Target, the Mrr-like N-terminal domain-containing restriction system protein from Bacillus (possibly just one domain of it): MTCRQKFKKGMLPPASKFRLEILTLLKERGNEGALIRELYPEIANNLNLSYEQREILVNSKAELRYHNFSRSACTTLAKKGLVRGKEEIEDKSRANRWFISKKGINYLNQIK

Starting design, a 79-residue minibinder: SKELIEKVKEAQKEFIKNNEFTKEELKEQEELFEEIIEYLKKYDYKEEKQEIYKFLDKAFEKFDDKAQEFIYEIENLLN

The predicted pose of the binder on its target:
């Protein structure tokens, strides 16, 4: 198996699946929240990423592509008000953690 | 560099023409476009392709689904 240098759309699940999975995991964490790096293994497992998919690099080769997808999903969730993170946390000791919002909890309850 | 900038400008026009956007999506698309153009003015893409890819990785993280589709198109232009 060789690592691909170039990513193409469709090599990973769509961003919506990453968003839903992250939101679900953050709901399970409740008020404790999570660092995104704590979530990476669970995201990969729960989305059934193959070994090859977990090894895809971003084009710059600086990191794993699915990590980048996960952080992008967090950014989008925050813009939609479904999670709280980086710029919304007053407690600087927890500034790198993500938390599900009340709106995020309500969203998950509505789609189930 | 000038040639790539003109290709990116054309790609933006076609992308906006060929897709349906909400107001928020269009605002994001224009912001992404401006960031890409500003970056390309600073760097010679042929000699600093790695840095342009790093920039696009950060943009991918920052922007939402519709803008991310455009980032894929820009990555294709770099190839």
């Amino acid at each position: 198996m060789t690592c691909r240098q170039k990513f193409k759309k469709g090599m990973l699940p769509p961003a919506s699946k990453f968003r839903l999975e992250i939101l679900t995991l953050l709901k399970e964490r409740g008020n404790e929240g999570a660092l995104i790096r704590e979530l990476y293994p669970e995201i990969a497992n729960n989305l059934n990423l193959s070994y090859e998919q977990r090894e895809i690099l971003v084009n710059s080769k600086a990191e794993l592509r699915y990590h980048n997808f996960s952080r992008s999903a967090c950014t989008t969730l925050a813009k939609k008000g479904l999670v709280r993170g980086k710029e919304e946390i007053e407690d600087k000791s927890r500034a790198n953690r993500w938390f599900i919002s009340k709106k995020g909890i309500n969203y998950l309850n509505q789609i189930k | 560099s000038k040639e790539l900038i003109e290709k990116v400008k054309e790609a933006q026009k076609e992308f906006i023409k060929n897709n349906e956007f909400t107001k928020e999506e269009l605002k994001e698309q224009e912001e992404l476009f401006e960031e890409i153009i500003e970056y390309l003015k600073k760097y010679d893409y042929k000699e600093e392709k790695q840095e342009i890819y790093k920039f696009l990785d950060k943009a991918f993280e920052k922007f939402d689904d519709k803008a991310q589709e455009f980032i894929y198109e820009i990555e294709n232009l770099l190839n």

The site on the target combined a helical surface, including R19, N68, F69, R71, S72, T75, T76 and K79, with loops carrying K6, F7, K9 and V58 to S60. It was rich in basic and small polar side chains. The binder met it mainly with helices 3 and 4 and the loop between them, while E28 reached in from helix 2.

All structures and effects on binding described here were computed, not measured. Each step applied mutations to the reference, meaning the best binder so far, and was compared with it.

Step 1, Q50E+F60M+N79D, lowered predicted affinity. In helix 3 of the reference, Q50 hydrogen-bonded to the backbone of target S60, and F60 lay against target F69 and S72. The binder's C-terminal N79 rested on target K6. The variant could not be placed reliably, so its contacts were unknown, and neither the added negative charges nor the loss of the ring could be singled out.

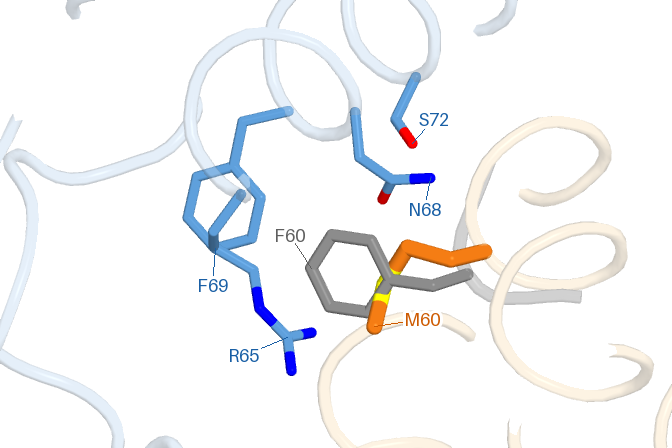
F60M near target R65, N68, F69 and S72, with the old side chain in gray, the new one in orange and target residues in blue. Throughout, dashed lines are the polar contacts of just the one model drawn; only those that persist from model to model count as bonds in the text.

In step 2, F60V+E69K made the modelled interaction much weaker, and no dependable pose emerged. Valine replaced the helix 3 ring with a short, branched side chain that helices tend to disfavor. In helix 4, binder E69 had formed a salt bridge with target K9, so lysine may have turned an attraction into a repulsion.

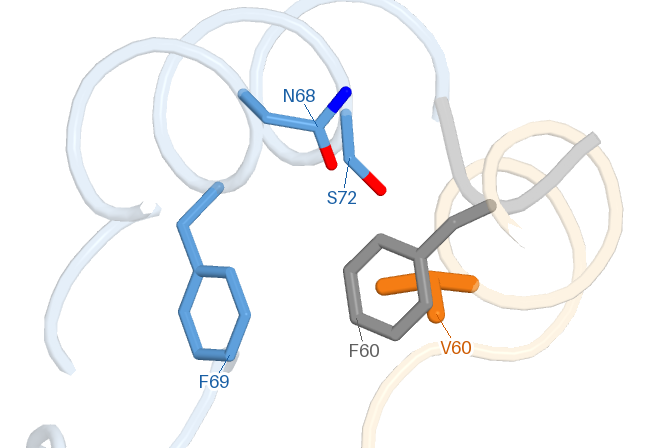
F60V laid onto the reference pose, beside target N68, F69 and S72.

Predicted affinity was far lower with E28D+Y53R+E69Q in step 3. These mutations shortened the acid paired with target K79, neutralized the one paired with target K9, and put a positive charge where tyrosine had covered target N59 and S60. Each could plausibly suit a basic surface less well, but the variant's position was too uncertain to confirm this.

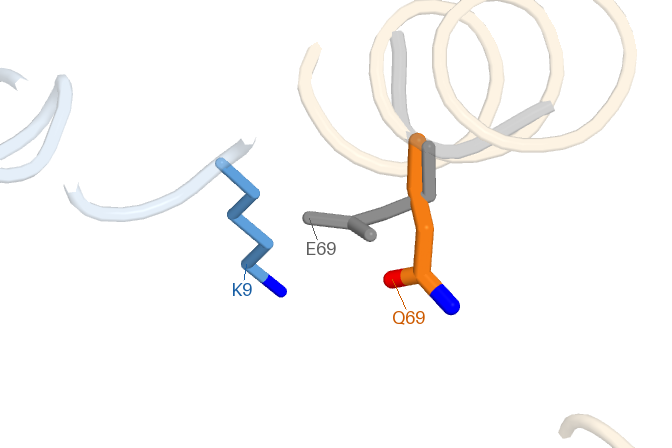
E69Q superimposed on the reference pose, with target K9.

Step 4 introduced E61D+N79D, and the modelled interaction became much weaker. Binder E61, in helix 3, had lain along target R71 and formed a salt bridge with it, while its backbone hydrogen-bonded to target T75. Aspartate keeps the charge but is one methylene shorter, so reach may have mattered. No trustworthy complex was available to check.

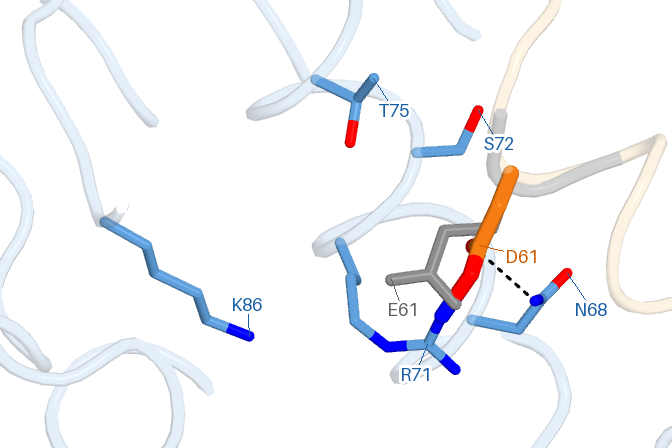
E61D among target N68, R71, S72 and T75.

With D57V+E69D, step 5 gave much lower predicted affinity and no settled binding mode. From helix 3, binder D57 had touched target V58 and hydrogen-bonded to target S60, a bond that valine's side chain cannot make. The shorter acid at binder position 69 may also have reached target K9 less easily.

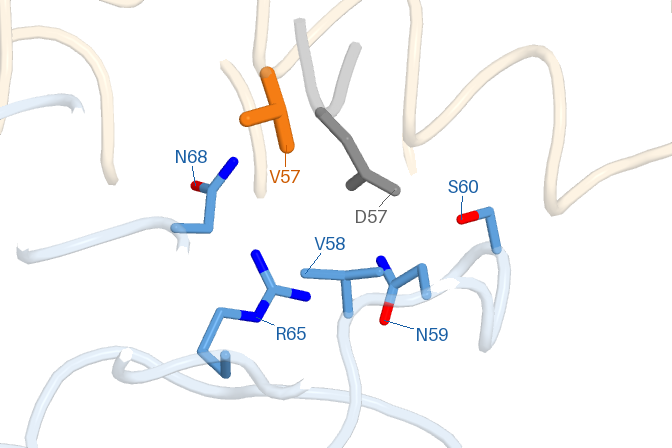
D57V overlaid on the reference pose, near target V58, N59, S60 and N68.

The modelled interaction was far weaker after step 6, E61R+D64G+Y72Q. Binder D64, in the loop between helices 3 and 4, had hydrogen-bonded to target T76 and paired with target K79, while Y72 in helix 4 leaned on target F7 and K9. Both side chains were lost, and arginine brought a like charge to the position facing target R71. Without a reliable pose, the effects could not be separated.

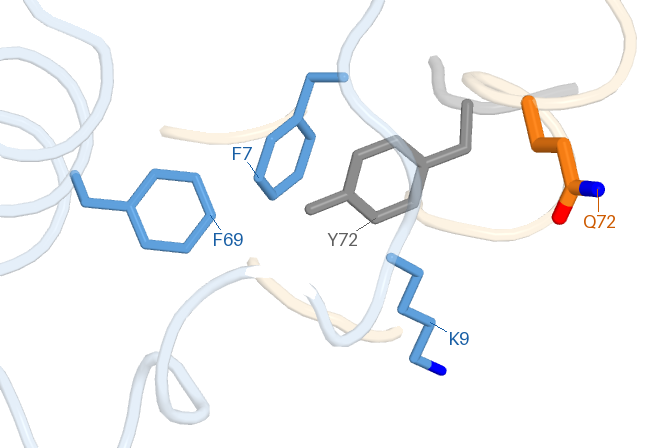
Y72Q placed on the reference pose, with target F7, K9 and F69.

Step 7, E61N+Q68Y, sharply lowered predicted affinity and left the docking unresolved. Asparagine removed the charge that had paired with target R71. Binder Q68, in helix 4, had hydrogen-bonded to target S72, and a bulky tyrosine may have been hard to fit there.

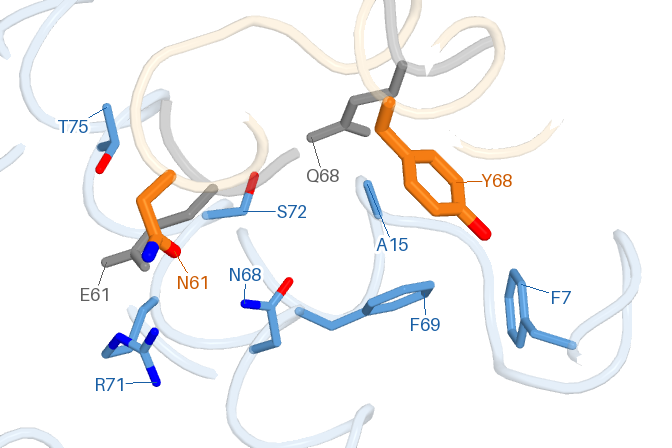
E61N+Q68Y with target F7, A15, F69, R71 and S72.

In step 8, F33Y+F63Y+N79D left predicted affinity about the same. Binder position 33, in helix 2, had no steady target contact with either residue. F63, at the end of helix 3, only grazed target S72 and K79, and tyrosine brushed target T76 as well. Binder D79 gained a salt bridge to target K6, and new hydrogen bonds joined binder D57 to the backbone of target S60 and the backbone of binder E75 to target K6. These brought no net benefit, and the starting design remained the reference.

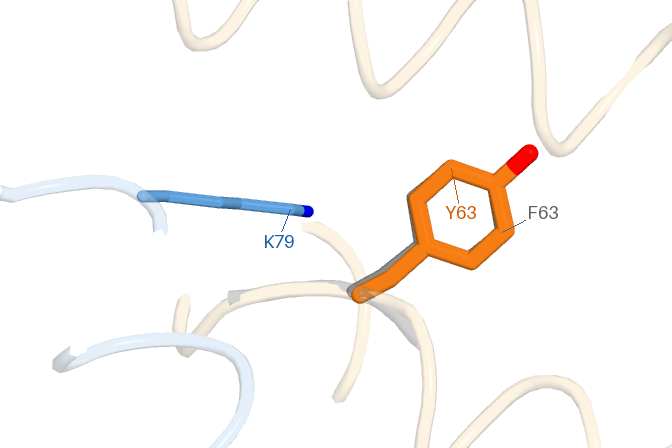
F63Y next to target K79.

Step 9 combined F60E+E61D+Q68N, making the modelled interaction much weaker. It put a charge where the binder's ring had met target F69 and shortened the side chains that had reached target R71 and S72. Burying a carboxylate beside an aromatic ring could be costly, although no reliable structure showed where it went.

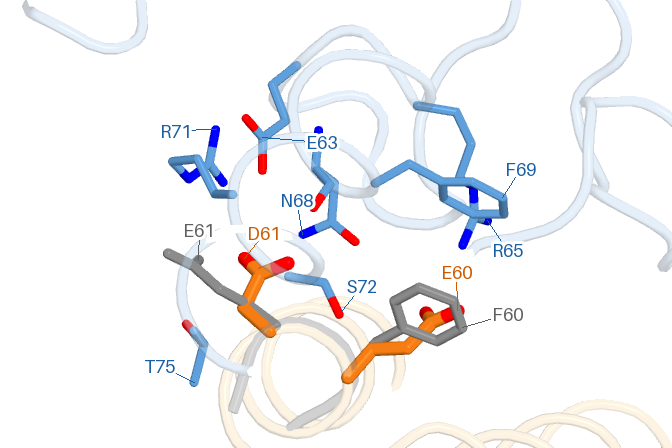
F60E+E61D laid onto the reference pose, near target N68, F69, R71 and S72.

E61H+D64Y, in step 10, left predicted affinity far lower. The acids that had paired with target R71 and K79 both became largely uncharged rings. Lost attraction and added bulk were each plausible causes, but the new contacts could not be determined.

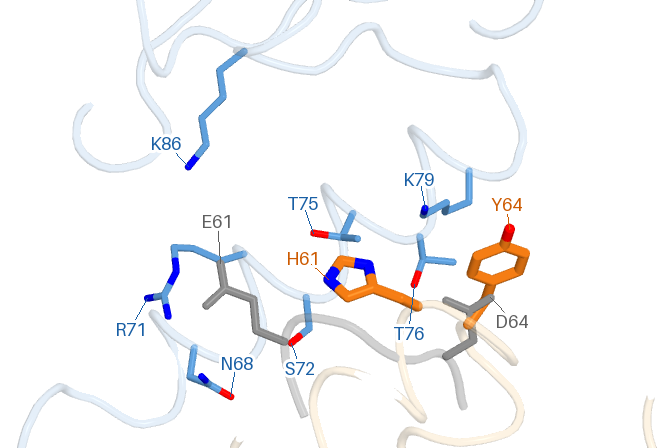
E61H+D64Y beside target R71, T75, T76 and K79.

In step 11, F60S+D64G+N79D made the modelled interaction stronger. Binder S60 gave up the ring's packing against target F69 and S72 but hydrogen-bonded to target N68, keeping its backbone bond to target S72. Binder G64 lost the aspartate's links to target T76 and K79 and bonded to target S72 through its backbone. Binder D79 again paired with target K6.

Nearby, the backbone bond to target K79 passed from binder K62 to F63. Binder E28 settled against target K79 and binder D65 against target A15, while binder Q68 lost its bond to target S72. The smaller residues may have let the binder's backbone sit more snugly on the target helix. None was tested alone, however, and D64G and N79D had both appeared in poorer variants. All three mutations were carried into the new reference.

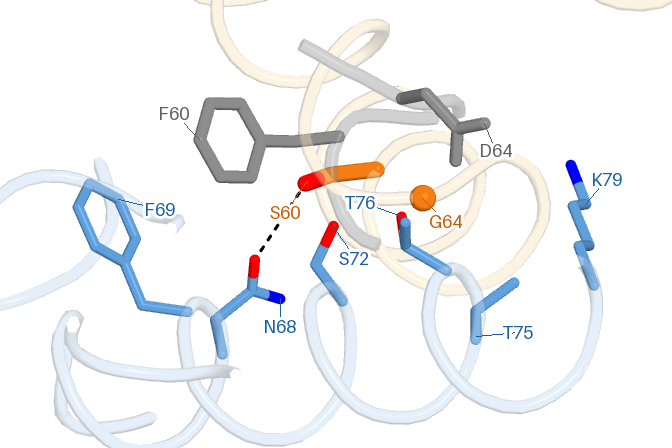
F60S+D64G with target N68, F69, S72, T76 and K79.

Predicted affinity was far higher after step 12, E10K+E34K. Neither binder position, in helices 1 and 2 respectively, touched the target steadily before or after. Elsewhere, binder N76 came to rest on target K6, and binder E75 lost a hydrogen bond to target N59. These small shifts did not explain so large a gain, though an altered charge balance within the binder may have contributed. This variant became the reference.

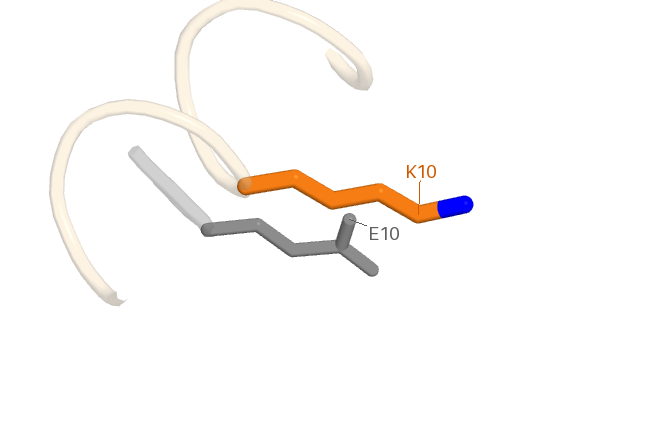
E10K, with no target residue close enough to be drawn.

Step 13, E20K+F63Y, made the modelled interaction much weaker. Binder position 20, in a loop, had no steady target contact either way. Binder Y63 lost the backbone bond to target K79 and only skimmed target T75 and K79. The backbones of binder G64 and D65 also let go of target S72, while binder Q68 and E75 gained hydrogen bonds to target N68 and N59, respectively. F63Y had been tolerated in step 8, so it may have suited the remodelled loop less well, or E20K may have been responsible.

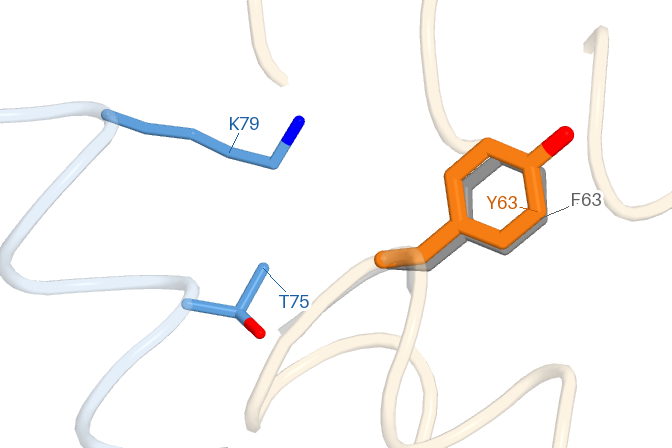
F63Y beside target T75 and K79.

With S1N+E20K+E61D in step 14, predicted affinity fell steeply. Only position 61 was in steady contact with the target. Aspartate kept the salt bridge to target R71 and the backbone bond to target T75, but no longer lay along the arginine. Backbone bonds from binder D57 to target N68 and from binder G64 to target S72 disappeared, and binder D65 switched to a backbone-to-backbone bond with target S72. New bonds from binder K62 and Q68 evidently did not compensate.

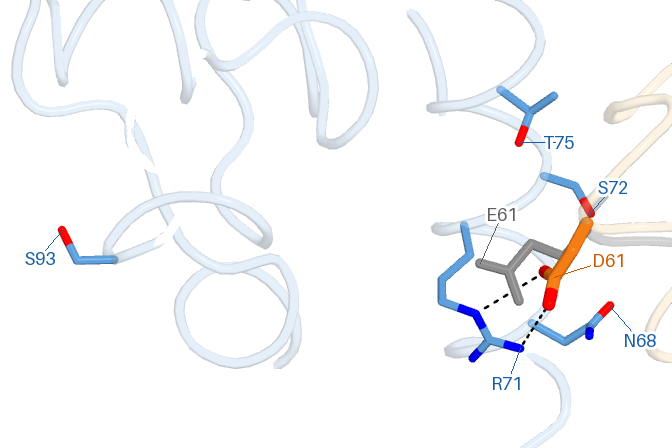
E61D near target N68, R71, S72 and T75.

The modelled interaction became far weaker with S60H+N76W in step 15. Histidine replaced the small hydroxyl that had bonded to target N68, and tryptophan replaced the helix 4 asparagine resting on target K6. Either ring might have crowded the interface, but the variant could not be positioned with any certainty.

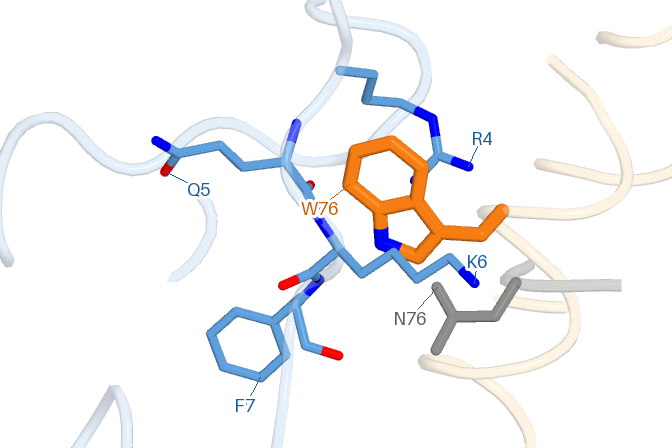
N76W superimposed on the reference pose, with target R4, Q5, K6 and F7.

Step 16, K2E+E61D, gave much lower predicted affinity. Binder position 2, in helix 1, made no steady target contact, and D61 kept the glutamate's types of contact with target R71 and T75. Yet binder G64 again lost target S72, binder D65 changed its bond as in step 14, and binder Y72 traded target F69 for K8. The shorter acid may have held its salt bridge at the cost of shifting the neighboring loop.

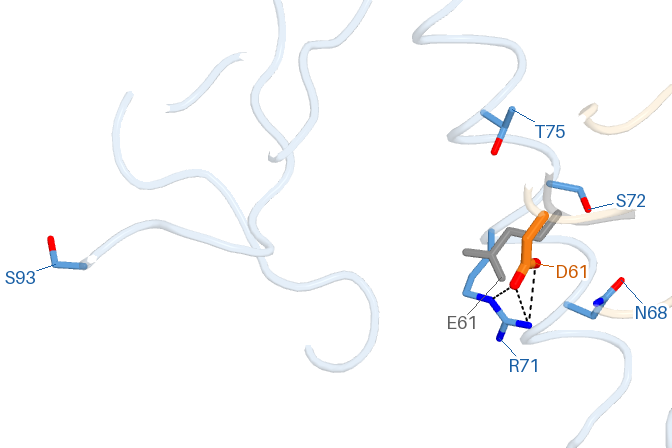
E61D with target R71, S72, T75 and S93.

In step 17, E28D+E47K+F63Y weakened the modelled interaction. Binder D28 kept the salt bridge to target K79 but lost the packing that the longer glutamate had supplied. Binder Y63 retained its backbone bond to that lysine, and loop position 47 made no steady contact. Binder N76 left target K6, while binder E75 regained its bond to target N59. The reduced packing offered one possible explanation.

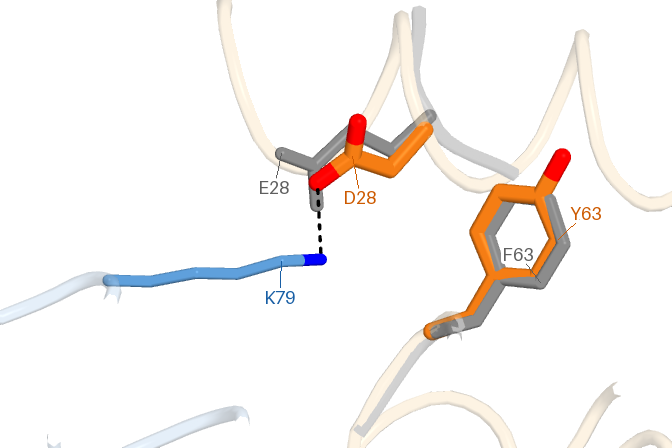
E28D+F63Y around target K79.

E28D+E61D+F63Y made predicted affinity far lower in step 18. Binder D28 and D61 kept their salt bridges, but D28 no longer lay against target K79 and binder Y63 lost its backbone bond there. Binder G64 lost target S72, binder D65 again switched its bond, and binder E69 lost its salt bridge to target K9. The drop exceeded that of step 17, which had E47K in place of E61D, again suggesting a cost to shortening position 61.

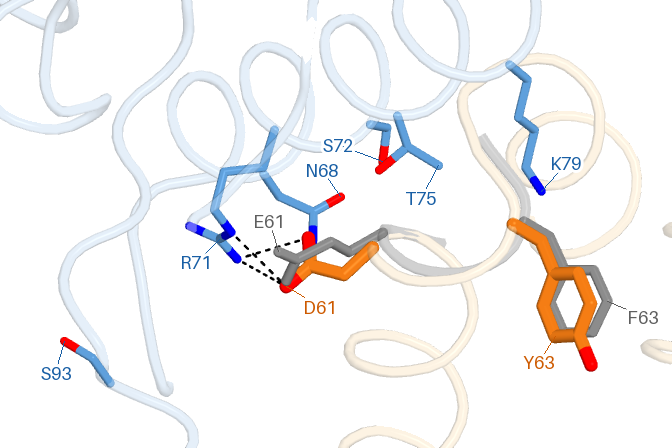
E61D+F63Y among target R71, S72, T75 and K79.

The best design overall came from step 12 and carried E10K+E34K+F60S+D64G+N79D: SKELIEKVKKAQKEFIKNNEFTKEELKEQEELFKEIIEYLKKYDYKEEKQEIYKFLDKASEKFGDKAQEFIYEIENLLD

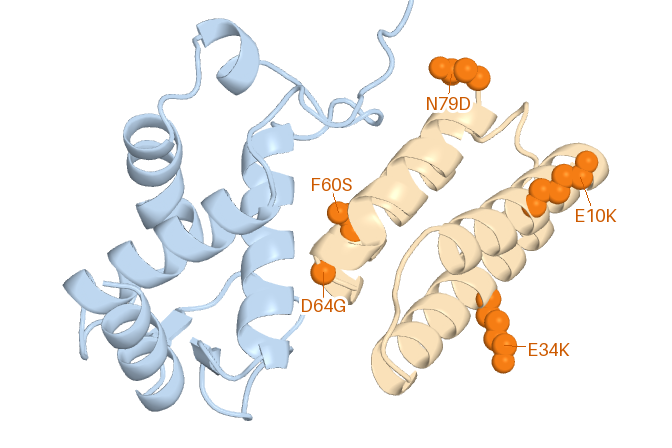
The whole final complex, with the target in pale blue, the binder in pale orange and the side chains that differ from the start as orange spheres.

Its predicted affinity was far higher than the starting design's, and its interface was modelled with confidence. The predictions favored acidic binder residues facing the target's basic ones: E28 with target K79, E61 with target R71, D65 with target R19, E69 with target K9 and E75 with target R65. Binder D79 paired with target R4 in the final model, having earlier paired with target K6. The evidence was most consistent for glutamate at position 61, since every variant that replaced it, even with aspartate, fared much worse, although always alongside other mutations.

At the center, the predictions favored serine at binder position 60 together with glycine at 64, in a design whose backbone hydrogen-bonded to target S72, T76 and K79. Around this, the binder's polar Q50 and D57 and aromatic Y53 held the target's V58 to S60 loop, binder Q68 and Y72 covered target F69, and binder N76 rested on target K6. Away from the interface, lysines at binder positions 10 and 34 were favored as a pair, but variants with lysine at 20 or 47 did worse, so positive charge was no general remedy. The predictions argued against combinations that shortened, neutralized or reversed the interface glutamates, or that added bulk at binder positions 60, 63 and 76 once the small central residues were in place.